# Minibinder design against a Campylobacter SDR family oxidoreductase

The target is an SDR family NAD(P)-dependent oxidoreductase from an unclassified Campylobacter.

Target sequence: MNKTALITGASSGLGREFAWICAENGYDLVITARNTDALNALKTELEAKFGVRVFVFGADLSQNTSADKICEFARENSLKIDILINNAGFGDHGEFAKSDLKKQLEMVQVNIASLLNLTHYFANLMIEQNGGKILNIASAASLTAGPKMSVYYASKAFVRNFSVALGEELRAQNISVTAFCPGPVATNFGERAGVKNAKIFARSDDANAVARRGFEAMMSGKTLVYDGRFMLLANLLTRIFPLKFCAKVTGFLNG

Starting binder sequence: MDKEFKEFVKEMIEIAKKKQEQSKKNGDLDEEEMELLKEFIQFLKNLYKYLKKNGGDDDDLPFR

Computed backbone of the complex, before any changes:
């Protein structure tokens, strides 16, 4: 009997790679994102290559009802979700005071509120199922404050701290929660955040390699992972320098 | 990037070196962390030397 993984933000970048890796490991999938054409193409490819079942659900997690609809979809199809990968997220770049507030609030909805909604629903089902694994994708941004990307940095810090706390709560229930903090990867994130040429988003690894390490960390039940030497250095520096000082550094880097 | 950035880099070097010396005494950083700190300090020293030589005015920073 195949276990099932639910992956948000699955149409591109790390999410697409997580879907590929889960299918490669024999998981049936629920893949969700805005771009249903990309999801359907991925479904066809994965089903043909690995023989797993792939369920596609188009959803825009910036809408406050979308997480509920994903949960309803899983319920209506009697899907037992063994792995939840909360990968959907986006950032922005620019002075907060000049920003489009609606877009800032949408970032909070996607990166925080929808993640909370999905996690709450599926964690409760995992408790009833006596097990499960949750992988929450944080970022280097989770480590400190980032001028000109203030909401994004704060949202990733939320994800990191929430994930560690939740993992501690759920340990006795045979449920692991992994906060995975990747460094810069070769994805569309830089273009969507308007920071394609920012120094902090310089390439480090391809998305498949990063996703593979994140998947393995989740499968090993690790709580908090900083992926690669860049992230290890970043974590060290945030322990050495005061937060205000780190904010000045990230301000220079974010330009 | 101007005189402020050059002084900021100098400040970073001083803080990092102080932490390095403290950690040699109290052992709060493991061997890998100490090596990373050493590499970072060297990077900052090179950057500071570059900024000092060029006045830290209109020149681009070394590529990362």
């Amino acid at each position: 009997m195949n276990k099932t993984a639910l992956i948000t933000g699955a149409s591109s970048g790390l999410g697409r790679e997580f879907a590929w890796i889960c299918a490669e490991n024999g998981y049936d999938l629920v893949i969700t994102a805005r771009n249903t054409d990309a999801l359907n193409a991925l479904k066809t490819e994965l089903e043909a290559k690995f023989g797993v079942r792939v369920f596609v659900f188009g959803a825009d997690l910036s809408q406050n009802t979308s997480a509920d609809k994903i949960c309803e979809f899983a319920r209506e199809n009697s899907l037992k979700i063994d792995i939840l990968i909360n990968n959907a997220g986006f950032g922005d770049h620019g002075e907060f005071a000049k920003s489009d507030l609606k877009k800032q609030l949408e970032m909070v909805q996607v990166n925080i509120a929808s993640l909370l909604n999905l996690t709450h629903y599926f964690a409760n089902l995992m408790i009833e199922q006596n097990g499960g694994k949750i992988l929450n994708i944080a970022s280097a941004a989770s480590l400190t404050a980032g001028p000109k990307m203030s909401v994004y940095y704060a949202s990733k810090a939320f994800v990191r701290n929430f994930s560690v706390a939740l993992g501690e709560e759920l340990r006795a229930q045979n449920i692991s929660v992994t906060a995975f903090c990747p460094g810069p990867v070769a994805t569309n994130f830089g273009e969507r955040a308007g920071v394609k040429n920012a120094k902090i988003f310089a390439r480090s690894d391809d998305a498949n390699a990063v996703a593979r390490r994140g998947f393995e960390a989740m499968m090993s039940g690790k709580t908090l992972v900083y992926d690669g030497r860049f992230m290890l250095l970043a974590n060290l520096l945030t322990r050495i320098f005061p937060l205000k000082f780190c904010a000045k550094v990230t301000g220079f880097l974010n330009g | 990037m101007d005189k402020e950035f050059k002084e900021f880099v100098k400040e970073m070097i001083e803080i990092a070196k102080k932490k390095q010396e403290q950690s040699k005494k109290n052992g709060d950083l493991d061997e890998e962390e100490m090596e990373l700190l050493k590499e970072f300090i060297q990077f900052l020293k090179n950057l500071y030397k570059y900024l000092k030589k060029n006045g830290g005015d209109d020149d681009d920073l070394p590529f990362r």

All structures and changes in binding described here are computed predictions, and none has been checked by experiment.

## Helix 1, the N-terminus and accompanying sites

Round 1 tries I15V/E32M, which is predicted to be tolerated, so the starting design remains the incumbent, the best design so far. In binder helix 1, I15 rests against target F241 and F245, while the shorter valine reaches only F241, and the binder's pose shifts. Position 32, in helix 2, only grazes target R229 and L232 as either glutamate or methionine.

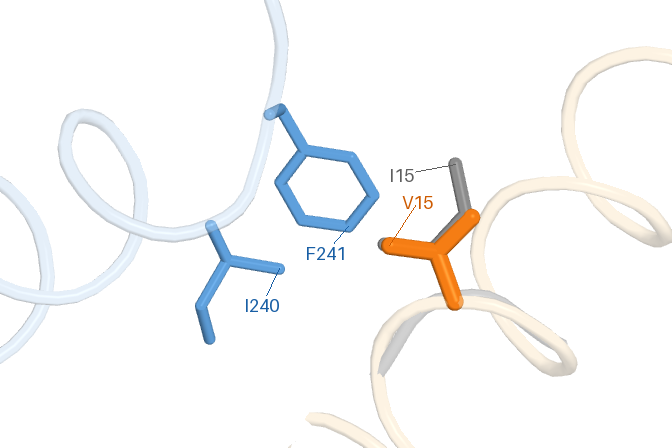
I15V beside target I240 and F241, with the old binder laid onto the new pose, the old side chain gray, the new one orange and target residues blue. Throughout, dashed lines are the polar contacts of just the one model drawn; some don't hold up in repeat predictions, and the text doesn't count them.

In round 2, F8Y/L36P scores below the incumbent and is dropped. Binder F8 lies against target F245, K248 and V249, and binder L36 against target R229, L232 and L233. The mutant cannot be placed reliably, so its contacts are unknown. Proline lacks the backbone NH that a helix uses for hydrogen bonding, which makes disruption of helix 2 a plausible cause.

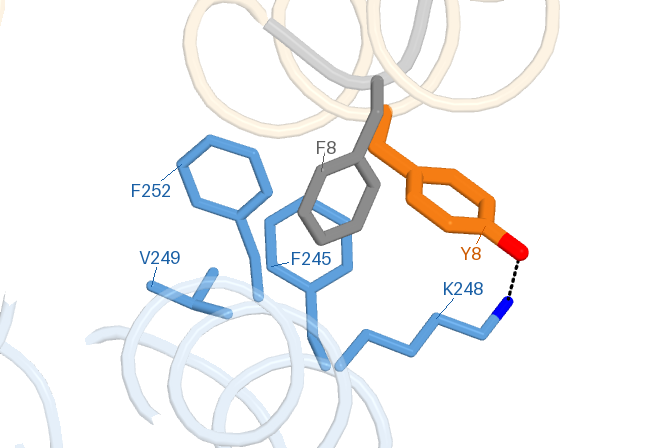
F8Y with target F245, K248, V249 and F252.

Round 3 introduces M1D/F5W, which is predicted to bind more tightly and becomes the incumbent. Both original residues touch target F252. Aspartate at the binder's N-terminus gives up that contact, whereas W5 in helix 1 keeps it and also reaches target K248. Binder E4 gains a salt bridge to K248 as well. The broader tryptophan ring may cover this patch better, although neither mutation is tested alone.

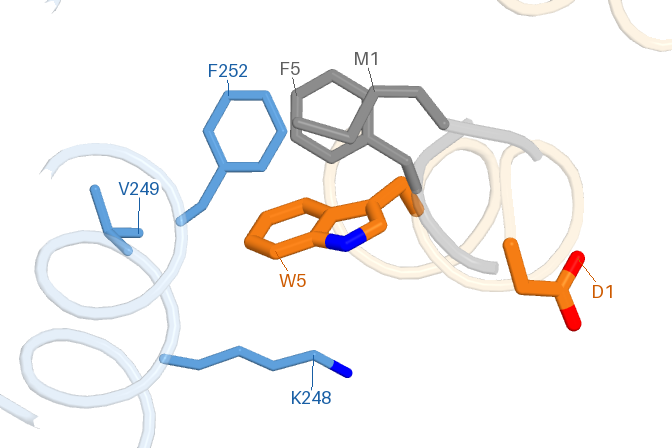
F5W and M1D near target K248, V249 and F252.

F8L/Y50N, in round 4, is predicted to be advantageous, and both mutations are carried forward. Binder L8 holds on to target F245 and K248 but loses V249. In helix 2, Y50 has no consistent partner, and N50 only brushes target G194. Elsewhere, binder M12 regains contact with target F245, binder I15 loses it, and the salt bridge from E4 disappears. These contacts do not readily explain the gain or show which mutation supplies it.

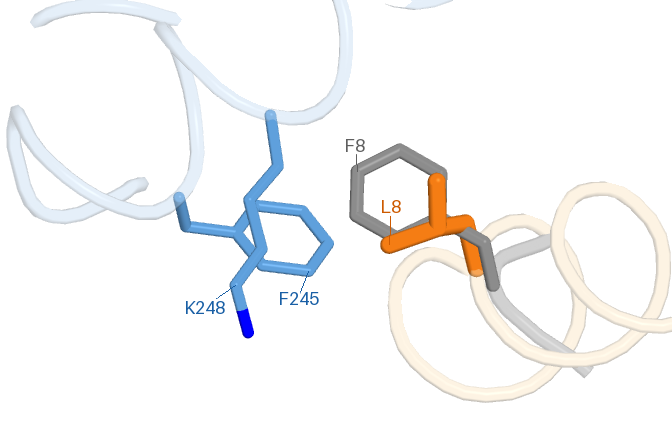
F8L with target F245 and K248, the old binder overlaid on the new pose.

Round 5 tests D1M/L61P, which scores level with the incumbent and is not kept. Methionine restores packing against target F252, which D1 only skims. Binder position 61, in the C-terminal loop, makes no lasting contact as leucine or proline. The extra nonpolar contact at the N-terminus appears to be worth little, perhaps because chain ends tend to be mobile.

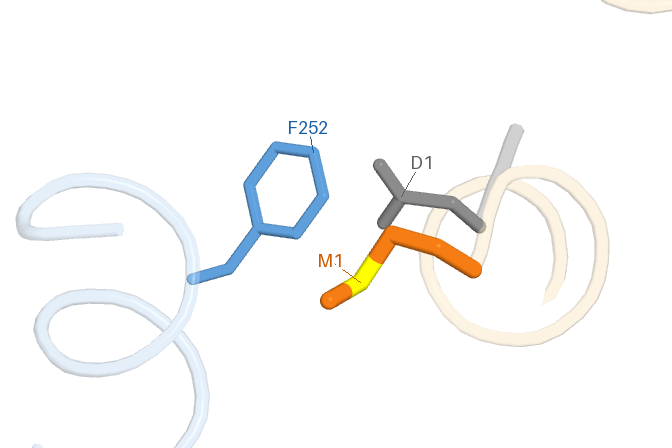
D1M next to target F252.

## The central hydrophobic patch and outlying positions

Round 6 makes the single mutation F40M, and the result is expected to be a far weaker binder. In the incumbent, which stays, F40 extends from helix 2 onto target L233, L237 and F241. With methionine there, no dependable bound structure emerges. Methionine is hydrophobic too, so the loss suggests that this patch needs the broad, rigid shape of a ring.

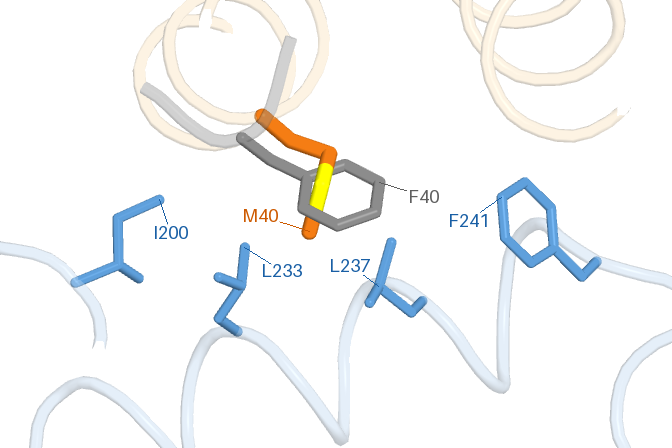
F40M among target I200, L233, L237 and F241.

In round 7, K17L/D59G is predicted to be neutral, and the incumbent stands. Binder position 17 in helix 1 and position 59 in the C-terminal loop have no stable contact with the target before or after. Removing these charges presumably matters little because both lie outside the binding surface.

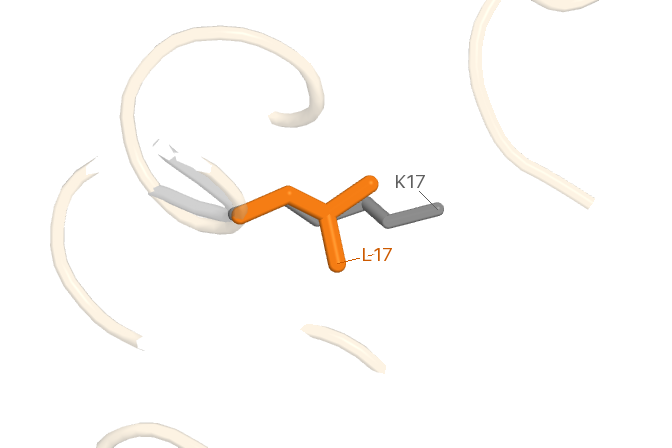
K17L, with no target residue close enough to be drawn.

D1E, in round 8, scores about the same as the incumbent and is not adopted. The longer glutamate keeps the negative charge but loses the faint touch that binder D1 makes on target F252. Together with round 5, this suggests that the target is fairly indifferent to the binder's first residue.

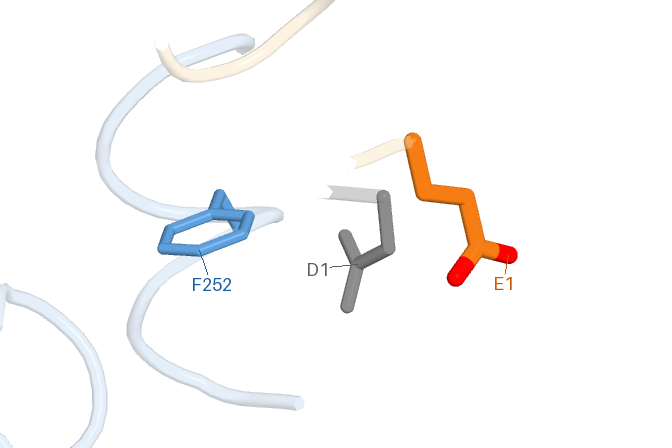
D1E shown with target F252.

Round 9 pairs M12L/E39D, which is far inferior by the score and is discarded. Binder M12, in helix 1, fits against target F241, F245 and V249, and leucine keeps the two aromatic partners but misses V249. In helix 2, D39 preserves the salt bridge that E39 makes with target R229. The visible change is small for so large a loss. Branched leucine may fit less well than flexible methionine, or the shorter aspartate may strain the bridge.

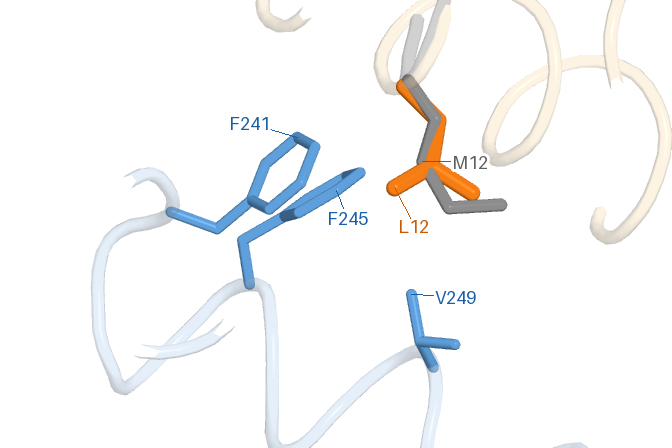
M12L with target F241, F245 and V249.

Round 10 combines E11W/M12L, which is predicted to be severely damaging and is rejected. In the incumbent, binder E11 leans on target F245, beside the site that M12 occupies. The mutant's placement is too uncertain to assign contacts. M12L is common to this loss and the previous one, which casts suspicion on it, but the bulky tryptophan could also be responsible.

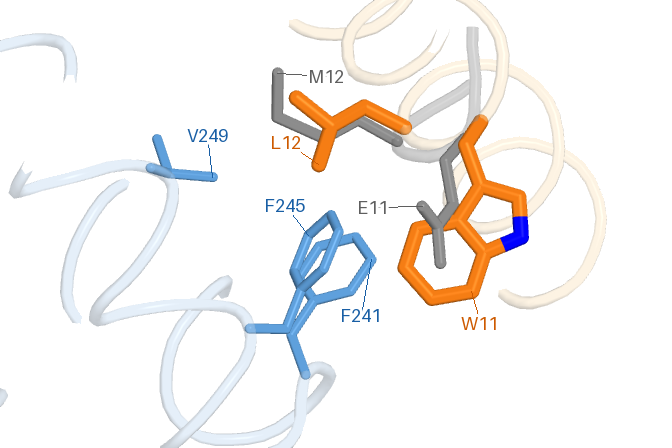
M12L and E11W with target F241, F245 and V249.

With F40Y in round 11, the design is predicted to bind more weakly, so F40 stays. Tyrosine meets the same target residues, L233, L237 and F241, and the penalty is smaller than for methionine. A reasonable inference is that the ring preserves the fit, while the added hydroxyl is costly to bury among nonpolar side chains.

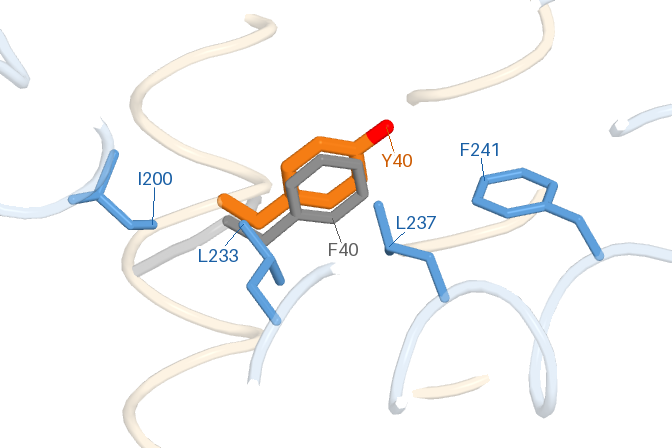
F40Y among target I200, L233, L237 and F241.

Round 12 tries L36W/F40L, which scores far below the incumbent and is set aside. These binder positions sit a turn apart on helix 2, with L36 on target R229, L232 and L233, and F40 on target L233, L237 and F241. The mutant yields no trustworthy model of the complex. Losing the ring at position 40 could be enough, judging by round 6, though tryptophan may also crowd the site at 36.

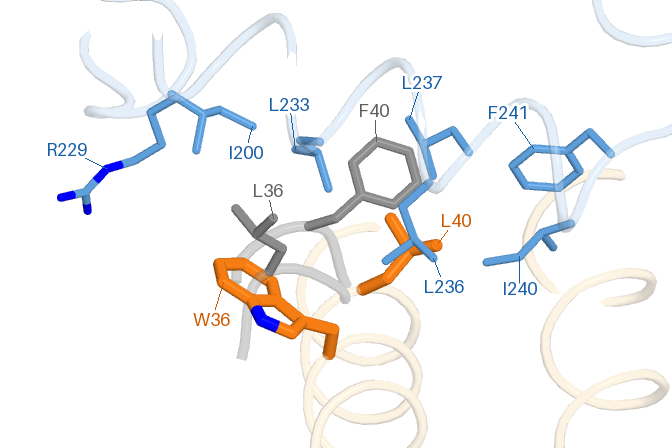
F40L and L36W with target I200, R229, L233, L236, L237, I240 and F241.

## The middle of helix 1 and the later turns of helix 2

In round 13, A16L/L47E is expected to give a stronger binder and becomes the incumbent. Binder A16 makes no regular contact, but leucine there reaches target L237, I240 and F241. In helix 2, E47 gives up the contact that L47 has with target A193. Binder E4 and L8 gain target F252, binder L36 gains target I200, and binder F40 loses target F241. Filling hydrophobic space at position 16 is an appealing explanation, but its effect is not separated from that of L47E.

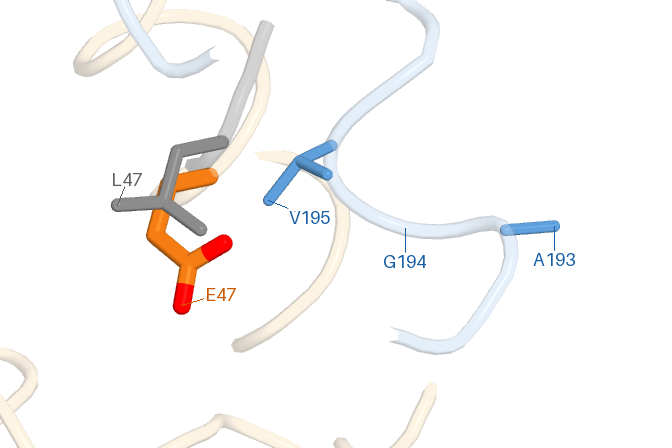
L47E near target A193, G194 and V195.

Round 14 makes I15T alone, which is superior by the score and is carried forward. Isoleucine and threonine at this helix 1 position both touch target F241, so the contacts leave the gain unexplained. Similarly sized valine brings no benefit in round 1, which hints that the hydroxyl suits a partly exposed site. That comparison is loose, since it involves a different background and a second mutation.

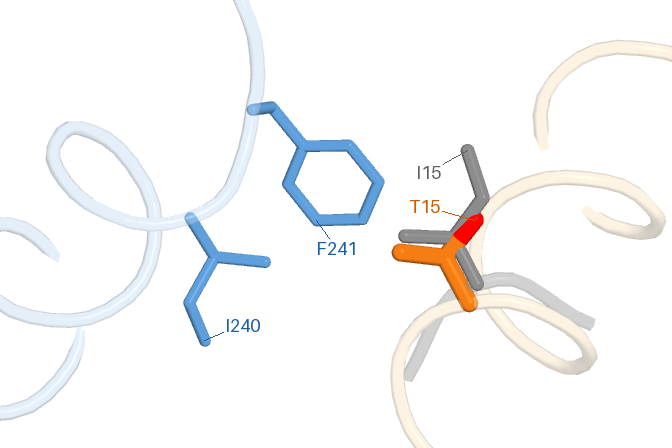
I15T beside target I240 and F241.

F43Y, in round 15, is predicted to be tolerated but does not displace the incumbent. Binder F43, in helix 2, nestles against target F189, A193, V195 and F201, and tyrosine keeps all of these except F189. The same substitution is unfavorable at position 40, so this site seems to have more room for a hydroxyl.

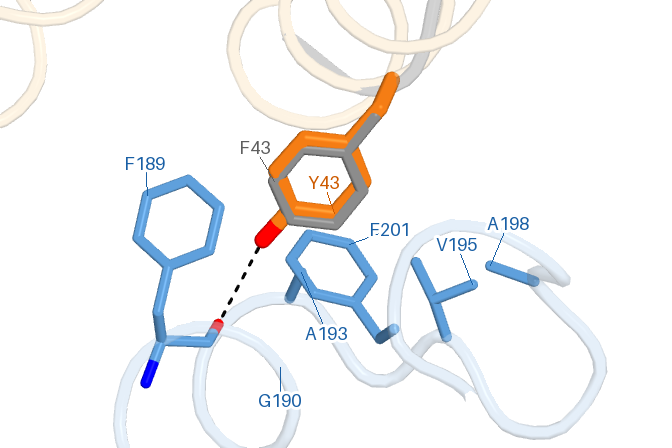
F43Y with target F189, G190, A193, V195, A198 and F201.

Round 16 tests L8Y/F43Y, which scores on a par with the incumbent and is not retained. Binder Y8 adds target V249 to the F245, K248 and F252 contacts of leucine, while binder W5 and M12 both lose V249. Binder Y43 hydrogen-bonds to the backbone of target A193 and lies against V195 and A198, without the F189 and F201 contacts of phenylalanine. The gains and losses may simply cancel. Tolerance of Y8 here also fits the idea that proline causes the loss in round 2.

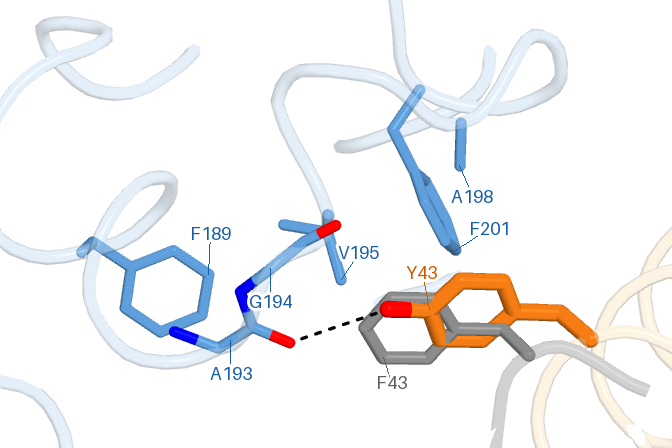
F43Y with target F189, A193, G194, V195, A198 and F201.

## The whole interface

The best design overall is the incumbent from round 14, which carries M1D/F5W/F8L/I15T/A16L/L47E/Y50N. It scores far above the starting design, and its interface is modelled with confidence.

Final binder sequence: DDKEWKELVKEMIETLKKKQEQSKKNGDLDEEEMELLKEFIQFLKNEYKNLKKNGGDDDDLPFR

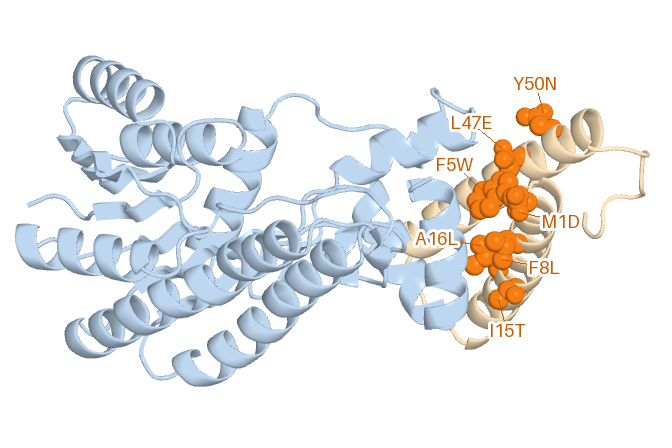
The whole final complex, with the target pale blue, the binder pale orange and side chains that differ from the start as orange spheres.

The predictions favor two binder helices presenting a largely nonpolar face to the target's hydrophobic helices. On helix 1, W5 and L8 cover the patch formed by target F245, K248, V249 and F252, with binder E4 and E11 alongside. Binder M12 spans target F241, F245 and V249, and binder L16 extends the coverage to target L237 and I240. The favored pattern is a large aromatic at 5, leucine at 8 (tyrosine appears acceptable), methionine at 12 and leucine at 16, though each preference rests on paired mutations. Small, polar threonine at 15 is the only gain traced to a single mutation. Binder K19 and loop residue L29 add contacts with target I240 and L236, respectively.

On helix 2, the clearest predicted preference is phenylalanine at 40, which in the final design meets target F189, L233 and L237. Binder L36 covers target R229, L232 and L233, and binder E39 supplies an acidic partner for R229 while touching target I200. Binder position 43 accepts phenylalanine or tyrosine near target A193 and V195.

The predictions argue against methionine or tyrosine at binder position 40, and against the pairs F8Y/L36P, L36W/F40L, M12L/E39D and E11W/M12L. Changes at the chain ends or outside the binding surface offer little. They favor keeping helix 2 free of proline and leaving M12, L36, E39 and F40 in place, since even conservative replacements in this group can accompany a large loss in predicted binding.